# Mutational analysis of a nanobody against a Brix domain-containing protein

The nanobody covered a surface of strands, helices and loops on a Brix domain-containing protein from Nosematidae. The strands presented mostly hydrophobic and aromatic side chains, whereas the helices and loops were largely polar or charged. All structures and binding outcomes described here were computed predictions, not measured results.

Target sequence (possibly a single domain): MTVLILSSRGSSSQTRYLIKDICKFIKCEEESKYDIKQNIRALVDLVDLHKCESIIYFETTKRNERVWFGLRHGISIKFNVLNLYTMKNLKFAVNCFKDCGHVLMFSGDFDKIDFLVSIKKVFTEVFKSNEIKDRALCFYWLDDKIWIRNYVIDGNDMKEIGPRLVLEVDKILENCFSGSVLYSKKVEDARNKYQESINHKL

Starting nanobody: EVQLLESGGGEVQPGGSLRLSCAASGFTVSTNDMHWYRQAPGKQREWVSTIYDDGSTLYAESVKGRFTISRDNAKNTLYLQMSSLRAEDTAVYYCARYENDRGPTVVWGQGTLVTVKP

The predicted pose of the binder on its target:
């Protein structure tokens, strides 16, 4: 599976370094300096043009960093990027991904919470390796955030390497950049506030 | 507790066949990704094959077309059918399960020795 990966015009140097790190451990077509002024759906045409099956799109708007993960014939997910650390930031050796393959590992909440089940399916398709060697790509649900970590497998031990990414789910769309909203954090937060007001009422 | 127990290793001639088994306890094989690894004398442990929870399979290039990973859900057992064996297939074979509930860990079996002799 080949993943289209790109960023919007004005992306940070950290985002560009992260894209290069990601392309070291997944098979991707890199497109740079995409100018999407009005219509994010044009990215679907790029996915088709490059004959890719999925997309990672880093979107920079003012001071906000966002990332989309989309399946050409499936759902798409918008995240807020809360934190990222590249191999350069963490001073890991550049060659720690050379000749690597990785196993995907998800914490248990990715099997229990409906929107995380959906996210696990997307991450699995985007990040699945053609072979497994001594690397693990790990996904955690902690403090209402998704933490992405990389490890070297050494017998029973695992030593963290980079890169690192921390994501907050914003919304899930039924199709690639289109369709009905299947999950919205904004709606979920509003529902929780209403439930709290009812519990206080008596 | 999670446990894995490999069996079925032995001595075989080149071109021969052997079937390895991995009996699992403490979890369900059919709902987990399961892996075979091997370690030749003096070398690092290397990945051989994976069966994902959806039943799809993946093989190392060195064994593709010769080895077949499978499972028996009623027996909670993982298998590796090896055919057209070569001297370079001589190794201790391990089954493995990864889990990440309390941080990333791997569970290995004790291993079973396969020796391919001329």
């Amino acid at each position: 599976m080949t993943v289209l990966i790109l960023s919007s015009r004005g992306s940070s140097s950290q985002t560009r370094y992260l894209i290069k790190d990601i392309c070291k451990f997944i098979k991707c077509e890199e497109e740079s300096k995409y100018d999407i002024k009005q219509n994010i759906r044009a990215l679907v045409d790029l996915v088709d043009l490059h004959k890719c099956e999925s997309i990672i799109y880093f979107e920079t708007t003012k001071r906000n960093e966002r990332v989309w993960f989309g399946l050409r014939h499936g759902i798409s997910i918008k995240f807020n990027v809360l934190n990222l650390y590249t191999m350069k930031n963490l001073k890991f050796a550049v060659n720690c991904f050379k000749d690597c393959g990785h196993v995907l590992m998800f914490s248990g909440d990715f099997d229990k919470i409906d929107f995380l089940v959906s996210i696990k399916k997307v991450f699995t398709e985007v990040f699945k390796s053609n072979e497994i060697k001594d690397r693990a790509l790990c996904f955690y649900w902690l403090d209402d955030k998704i933490w992405i970590r990389n490890y070297v497998i050494d017998g029973n031990d695992m030593k963290e390497i980079g890169p690192r990414l921390v994501l907050e789910v914003d919304k899930i769309l039924e199709n690639c950049f289109s369709g009905s909203v299947l999950y919205s954090k904004k709606v979920e937060d509003a529902r929780n506030k209403y439930q709290e007001s009812i519990n206080h009422k008596l | 507790e999670v446990q894995l127990l490999e069996s079925g290793g032995g001595e075989v001639q080149p071109g021969g066949s052997l079937r390895l088994s991995c009996a699992a306890s403490g979890f369900t094989v059919s709902t987990n990704d399961m892996h075979w690894y091997r370690q030749a004398p003096g070398k690092q442990r290397e990945w051989v094959s994976t069966i994902y929870d959806d039943g799809s399979t993946l093989y190392a290039e060195s064994v593709k077309g010769r080895f077949t990973i499978s499972r028996d859900n009623a027996k909670n057992t993982l298998y590796l059918q090896m055919s057209s064996l070569r001297a370079e297939d001589t190794a201790v074979y391990y089954c493995a399960r990864y889990e990440n509930d309390r941080g990333p860990t791997v569970v290995w079996g004790q291993g079973t020795l396969v020796t391919v002799k001329p």

Residues were numbered sequentially along each chain, not by an antibody scheme. Initially, binder CDR3 residues Y98, N100 and P104 gathered around target M105, while binder L58 and framework W47 rested on the target's N130–I132 loop. Each design was made from, and compared with, the best so far, termed the template.

## 1. L58N

The CDR2 mutation L58N scored far below the template. Leucine had rested against target N130, and with the polar asparagine the binder could not be placed reliably. Lost nonpolar packing may have mattered in this background.

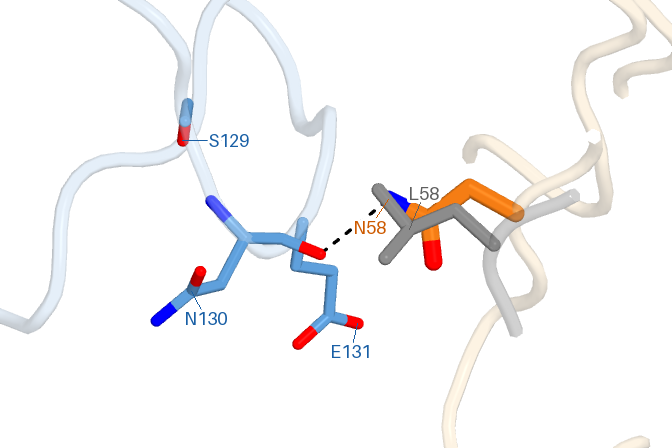
L58N beside target S129, N130 and E131, with the old side chain gray, the new one orange and target residues blue. The close-ups each come from a single predicted structure, whose polar contacts are dashed; the text follows the consensus of the predictions, so the two can differ.

## 2. Y98I+E99M+G103A

In CDR3, Y98I+E99M+G103A was disfavored by the calculation. Binder Y98 had covered target V103, M105, I153 and M158, while binder E99 and G103 made only marginal contact. Loss of the ring was a plausible cause, but no dependable complex emerged to separate the mutations.

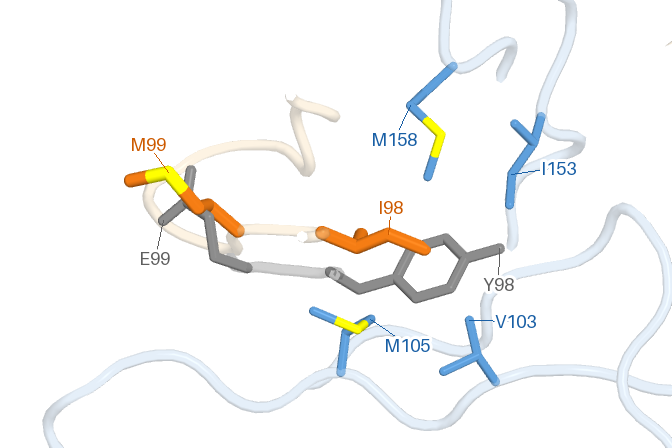
Y98I and E99M with target V103, M105, I153 and M158.

## 3. P104W

P104W had a large negative predicted effect. The CDR3 proline had nestled among target M105, C138, Y151 and M158. Tryptophan, which is bulkier and restrains the backbone less, left the binding mode unresolved.

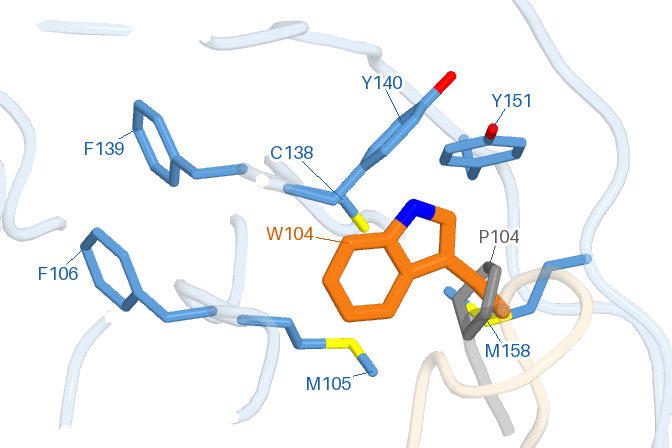
P104W among target M105, C138, Y151 and M158.

## 4. G103K+T105R+V106A

G103K+T105R+V106A scored about level with the template and was not retained. These CDR3 positions only grazed the target before and after, which probably left room for long, charged side chains. The hydrogen bond from binder D101 to the target G108 backbone disappeared without evident net cost.

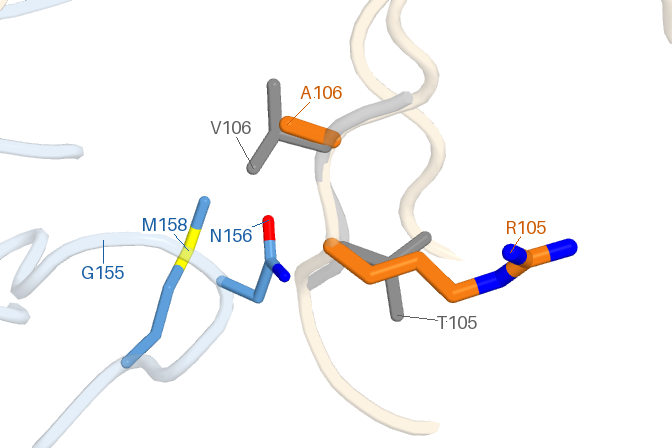
V106A and T105R near target G155, N156 and M158.

## 5. N100V

The predicted effect of N100V was neutral, and the template stood. Valine gave up hydrogen bonds to target Y140 and the M105 backbone but extended the packing to target S107 and C138. Elsewhere, binder D53 gained a salt bridge with target K120, while binder P104 lost its packing on target M105 and C138. Gains and losses apparently cancelled.

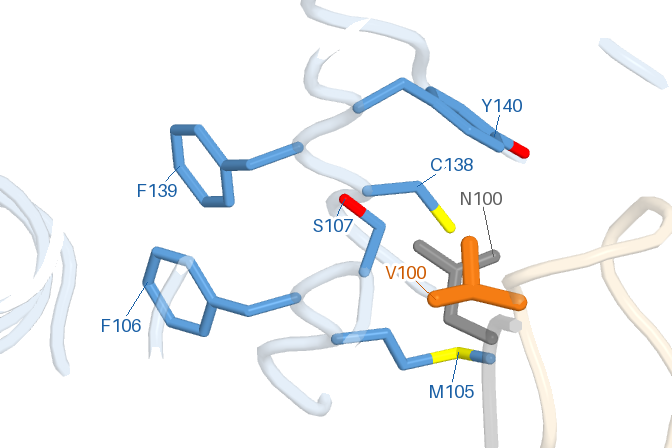
N100V with target M105, F106, S107, C138 and Y140.

## 6. Y98V+G103L+T105V

Y98V+G103L+T105V was strongly disfavored, and no trustworthy complex was obtained. Of these CDR3 residues, only Y98 had made substantial contact. Valine was probably too short to span the same hydrophobic patch, although its effect was not isolated.

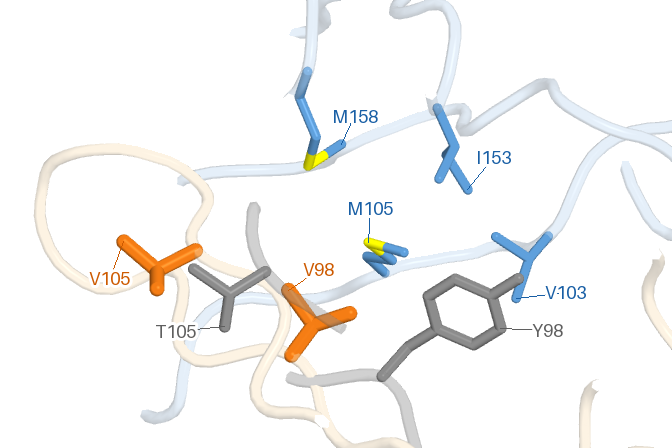
Y98V and T105V with target V103, M105, I153 and M158.

## 7. Y52F

With Y52F in CDR2, the design scored far below the template. The tyrosine had merely brushed target I132, yet removing its hydroxyl left the binder's placement uncertain. The contacts did not explain this.

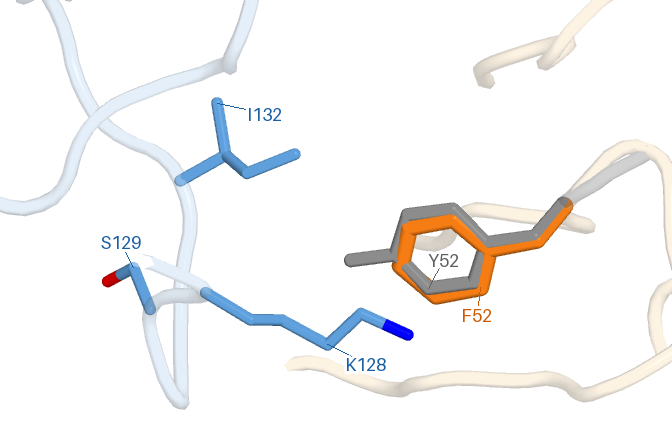
Y52F, overlaid on the template's pose, near target K128, S129 and I132.

## 8. L58Y+P104V+V106Y

For L58Y+P104V+V106Y, the predicted effect was strongly negative. The design replaced the leucine lying against target N130 and the proline seated on the strands, and enlarged a peripheral CDR3 residue. Without a reliable structure, the loss could not be apportioned.

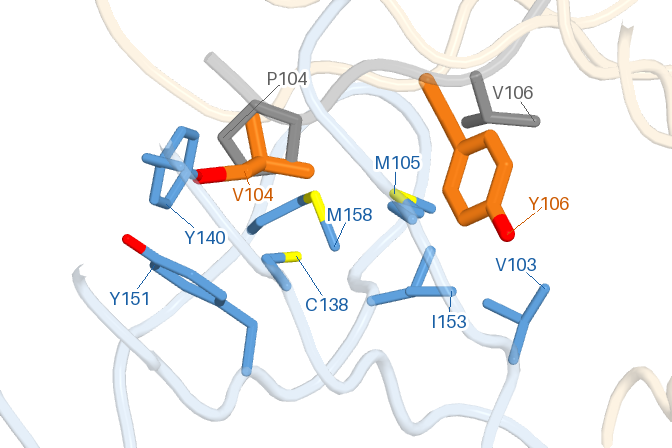
P104V and V106Y with target M105, C138, Y151 and M158.

## 9. P104M

P104M was heavily disfavored by the calculation. Methionine preserved hydrophobicity at a position that had faced target M105, C138, Y151 and M158, but gave no credible binding mode. Together with P104W, this suggested that proline's compact shape or rigidity mattered.

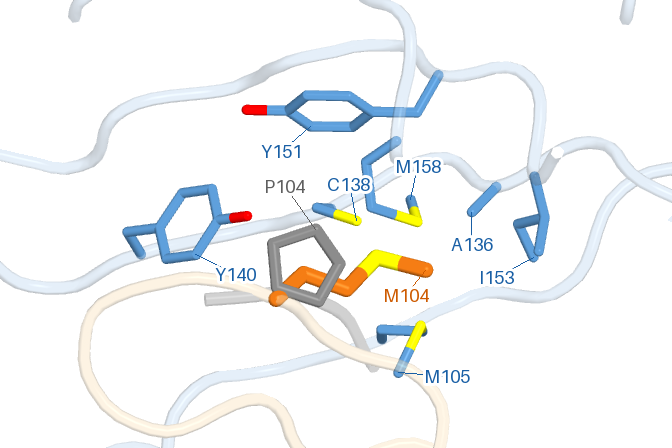
P104M among target M105, C138, Y151 and M158.

## 10. D33F+L58N+D101S

D33F+L58N+D101S scored above the template and replaced it. In CDR1, D33 had lacked a stable partner, whereas F33 lay against target L104, F106 and K120, a suitable setting for a nonpolar ring. Binder N58 hydrogen-bonded to the backbone of target S129 and N130, and binder S101 gave up the bond to target G108.

In CDR2, Y52 now packed against target T124, D53 formed a salt bridge with target K120, and D54 approached the like-charged target E125. Binder N100 lost its bond to the target M105 backbone. No mutation could be credited individually, but the contrast with L58N alone suggested that asparagine's effect depended on context.

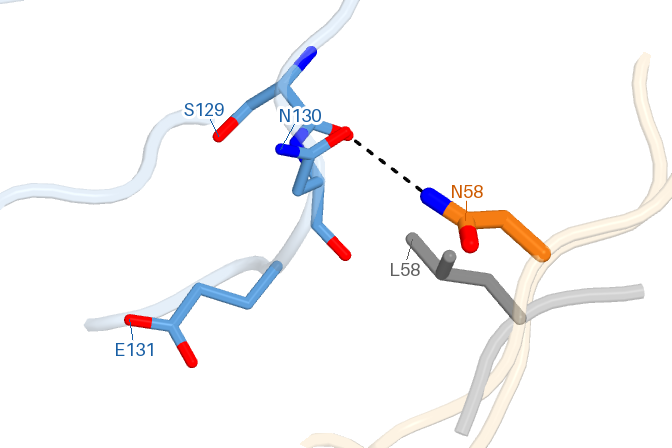
L58N with target S129, N130 and E131.

## 11. T31Y+Y52V+N100G

T31Y+Y52V+N100G scored far below the new template. T31 in CDR1 had been peripheral, but binder Y52 had leaned on target T124 and K128, and binder N100 had hydrogen-bonded to target Y140 and the F139 backbone. Shrinking both probably stripped away support, though the resulting complex was too uncertain to interpret.

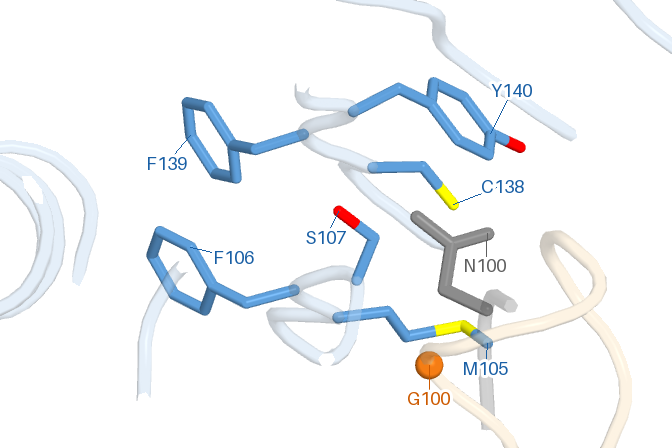
N100G, overlaid on the template's pose, with target M105, F139 and Y140.

## 12. Y98M

On its own, Y98M had a large negative predicted effect and yielded no well-defined complex. A flexible hydrophobic chain apparently could not replace the flat tyrosine over target V103, M105, I153 and M158.

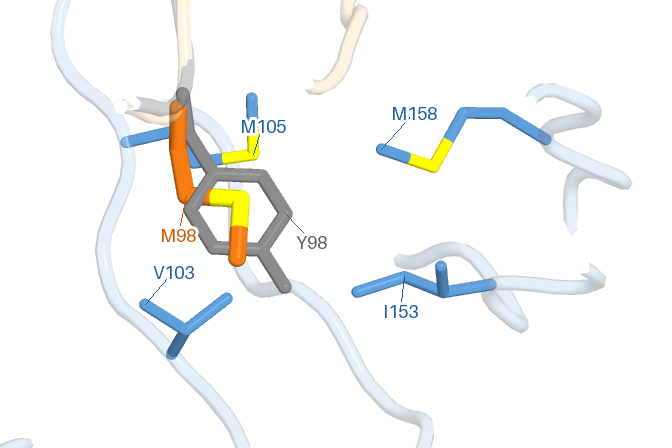
Y98M with target V103, M105, I153 and M158.

## 13. Y52F+Y98Q+S101A

The combination Y52F+Y98Q+S101A was strongly disfavored, and its orientation on the target remained unsettled. Binder S101 had made no lasting contact, so the tyrosine replacements were the likelier causes. Both positions had already proved sensitive to single mutations.

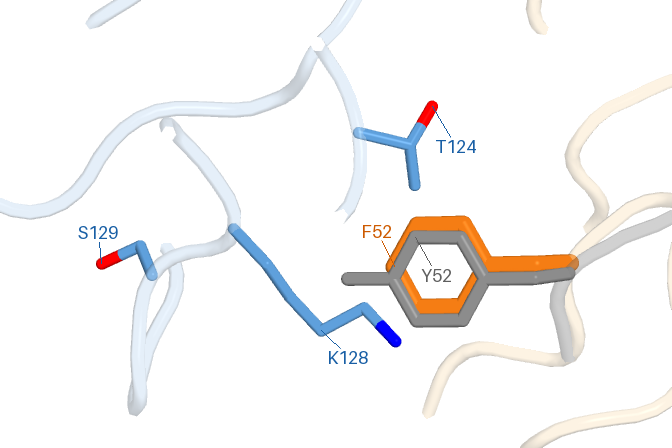
Y52F, overlaid on the template's pose, near target T124, K128 and S129.

## 14. Y52W+E99Y+T105D

Y52W+E99Y+T105D scored far below the template, with no convincing placement. Tryptophan may have fitted poorly where binder Y52 met target T124 and K128. The CDR3 mutations, at positions that had only skimmed target M105, could also have contributed.

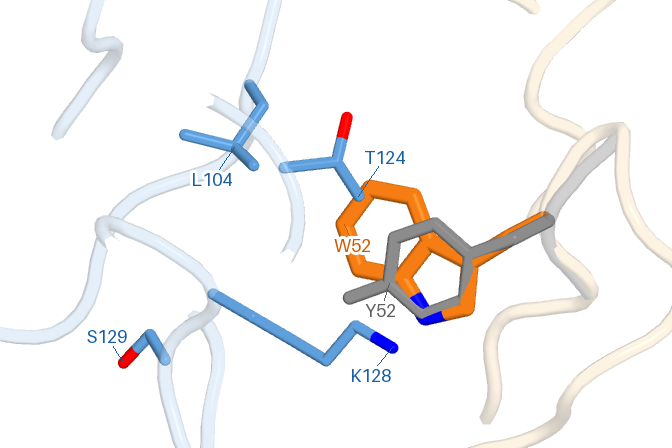
Y52W, overlaid on the template's pose, near target L104, T124 and K128.

## 15. Y98L

The predicted effect of Y98L was strongly negative. Like methionine, leucine produced no reliable complex, which supported the inference that the patch around target M105 and M158 required more than hydrophobicity, perhaps tyrosine's breadth and reach.

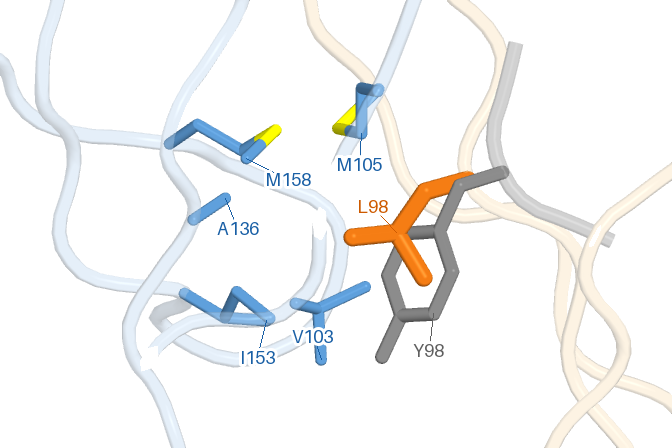
Y98L with target V103, M105, I153 and M158.

## 16. N100V

In this background, N100V was favored by the calculation and entered the template. Asparagine had contacted target M105 and Y140, with hydrogen bonds to Y140 and the F139 backbone. Valine traded those bonds for broader packing across target M105, F106, S107, C138 and Y140. Unlike in design 5, binder P104 kept its contacts, which may explain the different outcome.

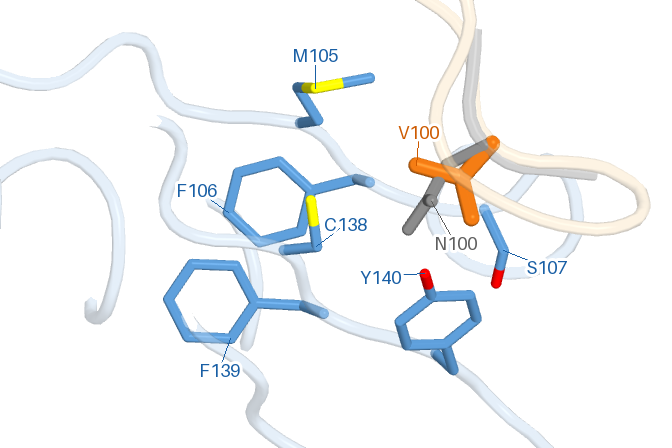
N100V with target M105, F106, S107, C138 and Y140.

## 17. N58L+V100F+T105K

N58L+V100F+T105K scored below the template. Binder L58 touched target N130 but could not reproduce asparagine's hydrogen bonds to the loop backbone. Binder F100 met the same residues as valine, and K105 stayed peripheral. The lost bonds offered the simplest explanation, although the added bulk or charge could not be excluded.

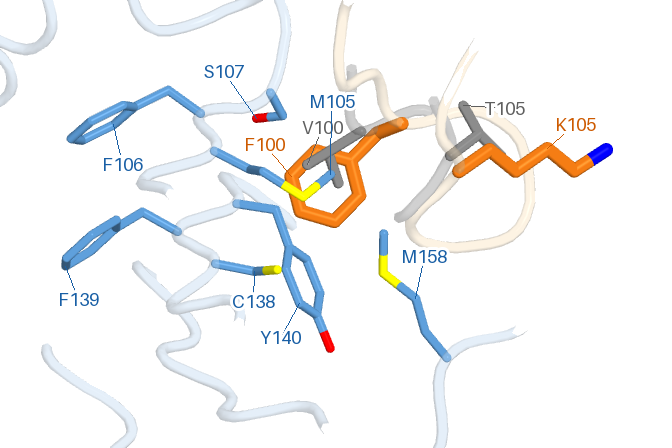
V100F and T105K with target M105, F106, Y140 and M158.

## 18. D54H

D54H in CDR2 was strongly disfavored. Histidine removed the like-charge pairing with target E125 but found no stable partner, and the hydrogen bond from binder S56 to target K128 was lost. Aspartate may therefore have helped to hold CDR2 in shape.

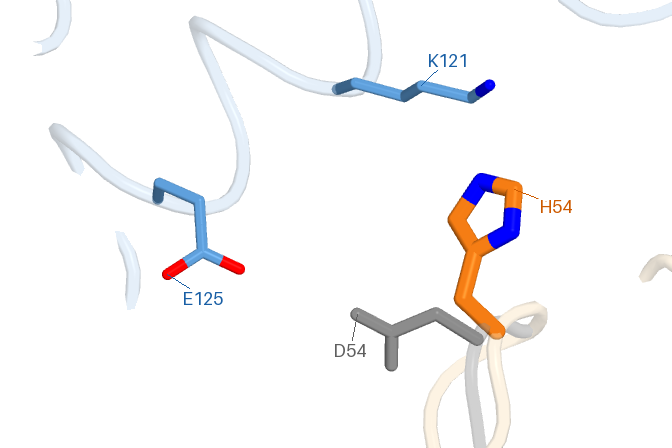
D54H near target K121 and E125.

## What the predictions favored

The best design was design 16, carrying D33F+L58N+N100V+D101S. It scored far above the starting nanobody, and its interface was predicted with moderate confidence.

Final nanobody: EVQLLESGGGEVQPGGSLRLSCAASGFTVSTNFMHWYRQAPGKQREWVSTIYDDGSTNYAESVKGRFTISRDNAKNTLYLQMSSLRAEDTAVYYCARYEVSRGPTVVWGQGTLVTVKP

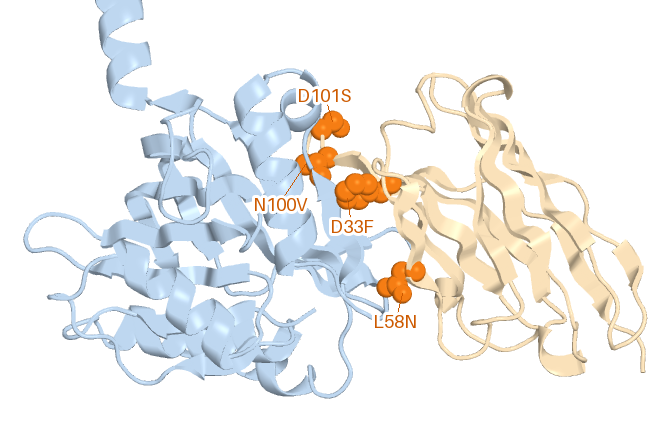
The final complex, with the target pale blue, the binder pale orange and side chains that differ from the start as orange spheres.

The predictions favored a binder that covered the target's hydrophobic strands with closely fitting side chains. Around target M105, these were tyrosine at binder position 98, proline at 104 and a compact valine at 100. The valine helped only after D33F+L58N+D101S, a jointly favored set that placed an aromatic ring on target L104 and F106 and an amide against the target S129–N130 backbone.

At the polar margin, the preferred binder kept Y52 against target T124 and K128, D53 paired with target K120, S56 bonded to target K128, and W47 on target E131 and I132. Binder positions 103, 105 and 106 tolerated one combined change without benefit. The calculations argued against replacing binder Y98 or P104, even with other hydrophobic residues, against removing the Y52 hydroxyl or introducing L58N alone, and against exchanging D54 for histidine despite its apparent charge conflict.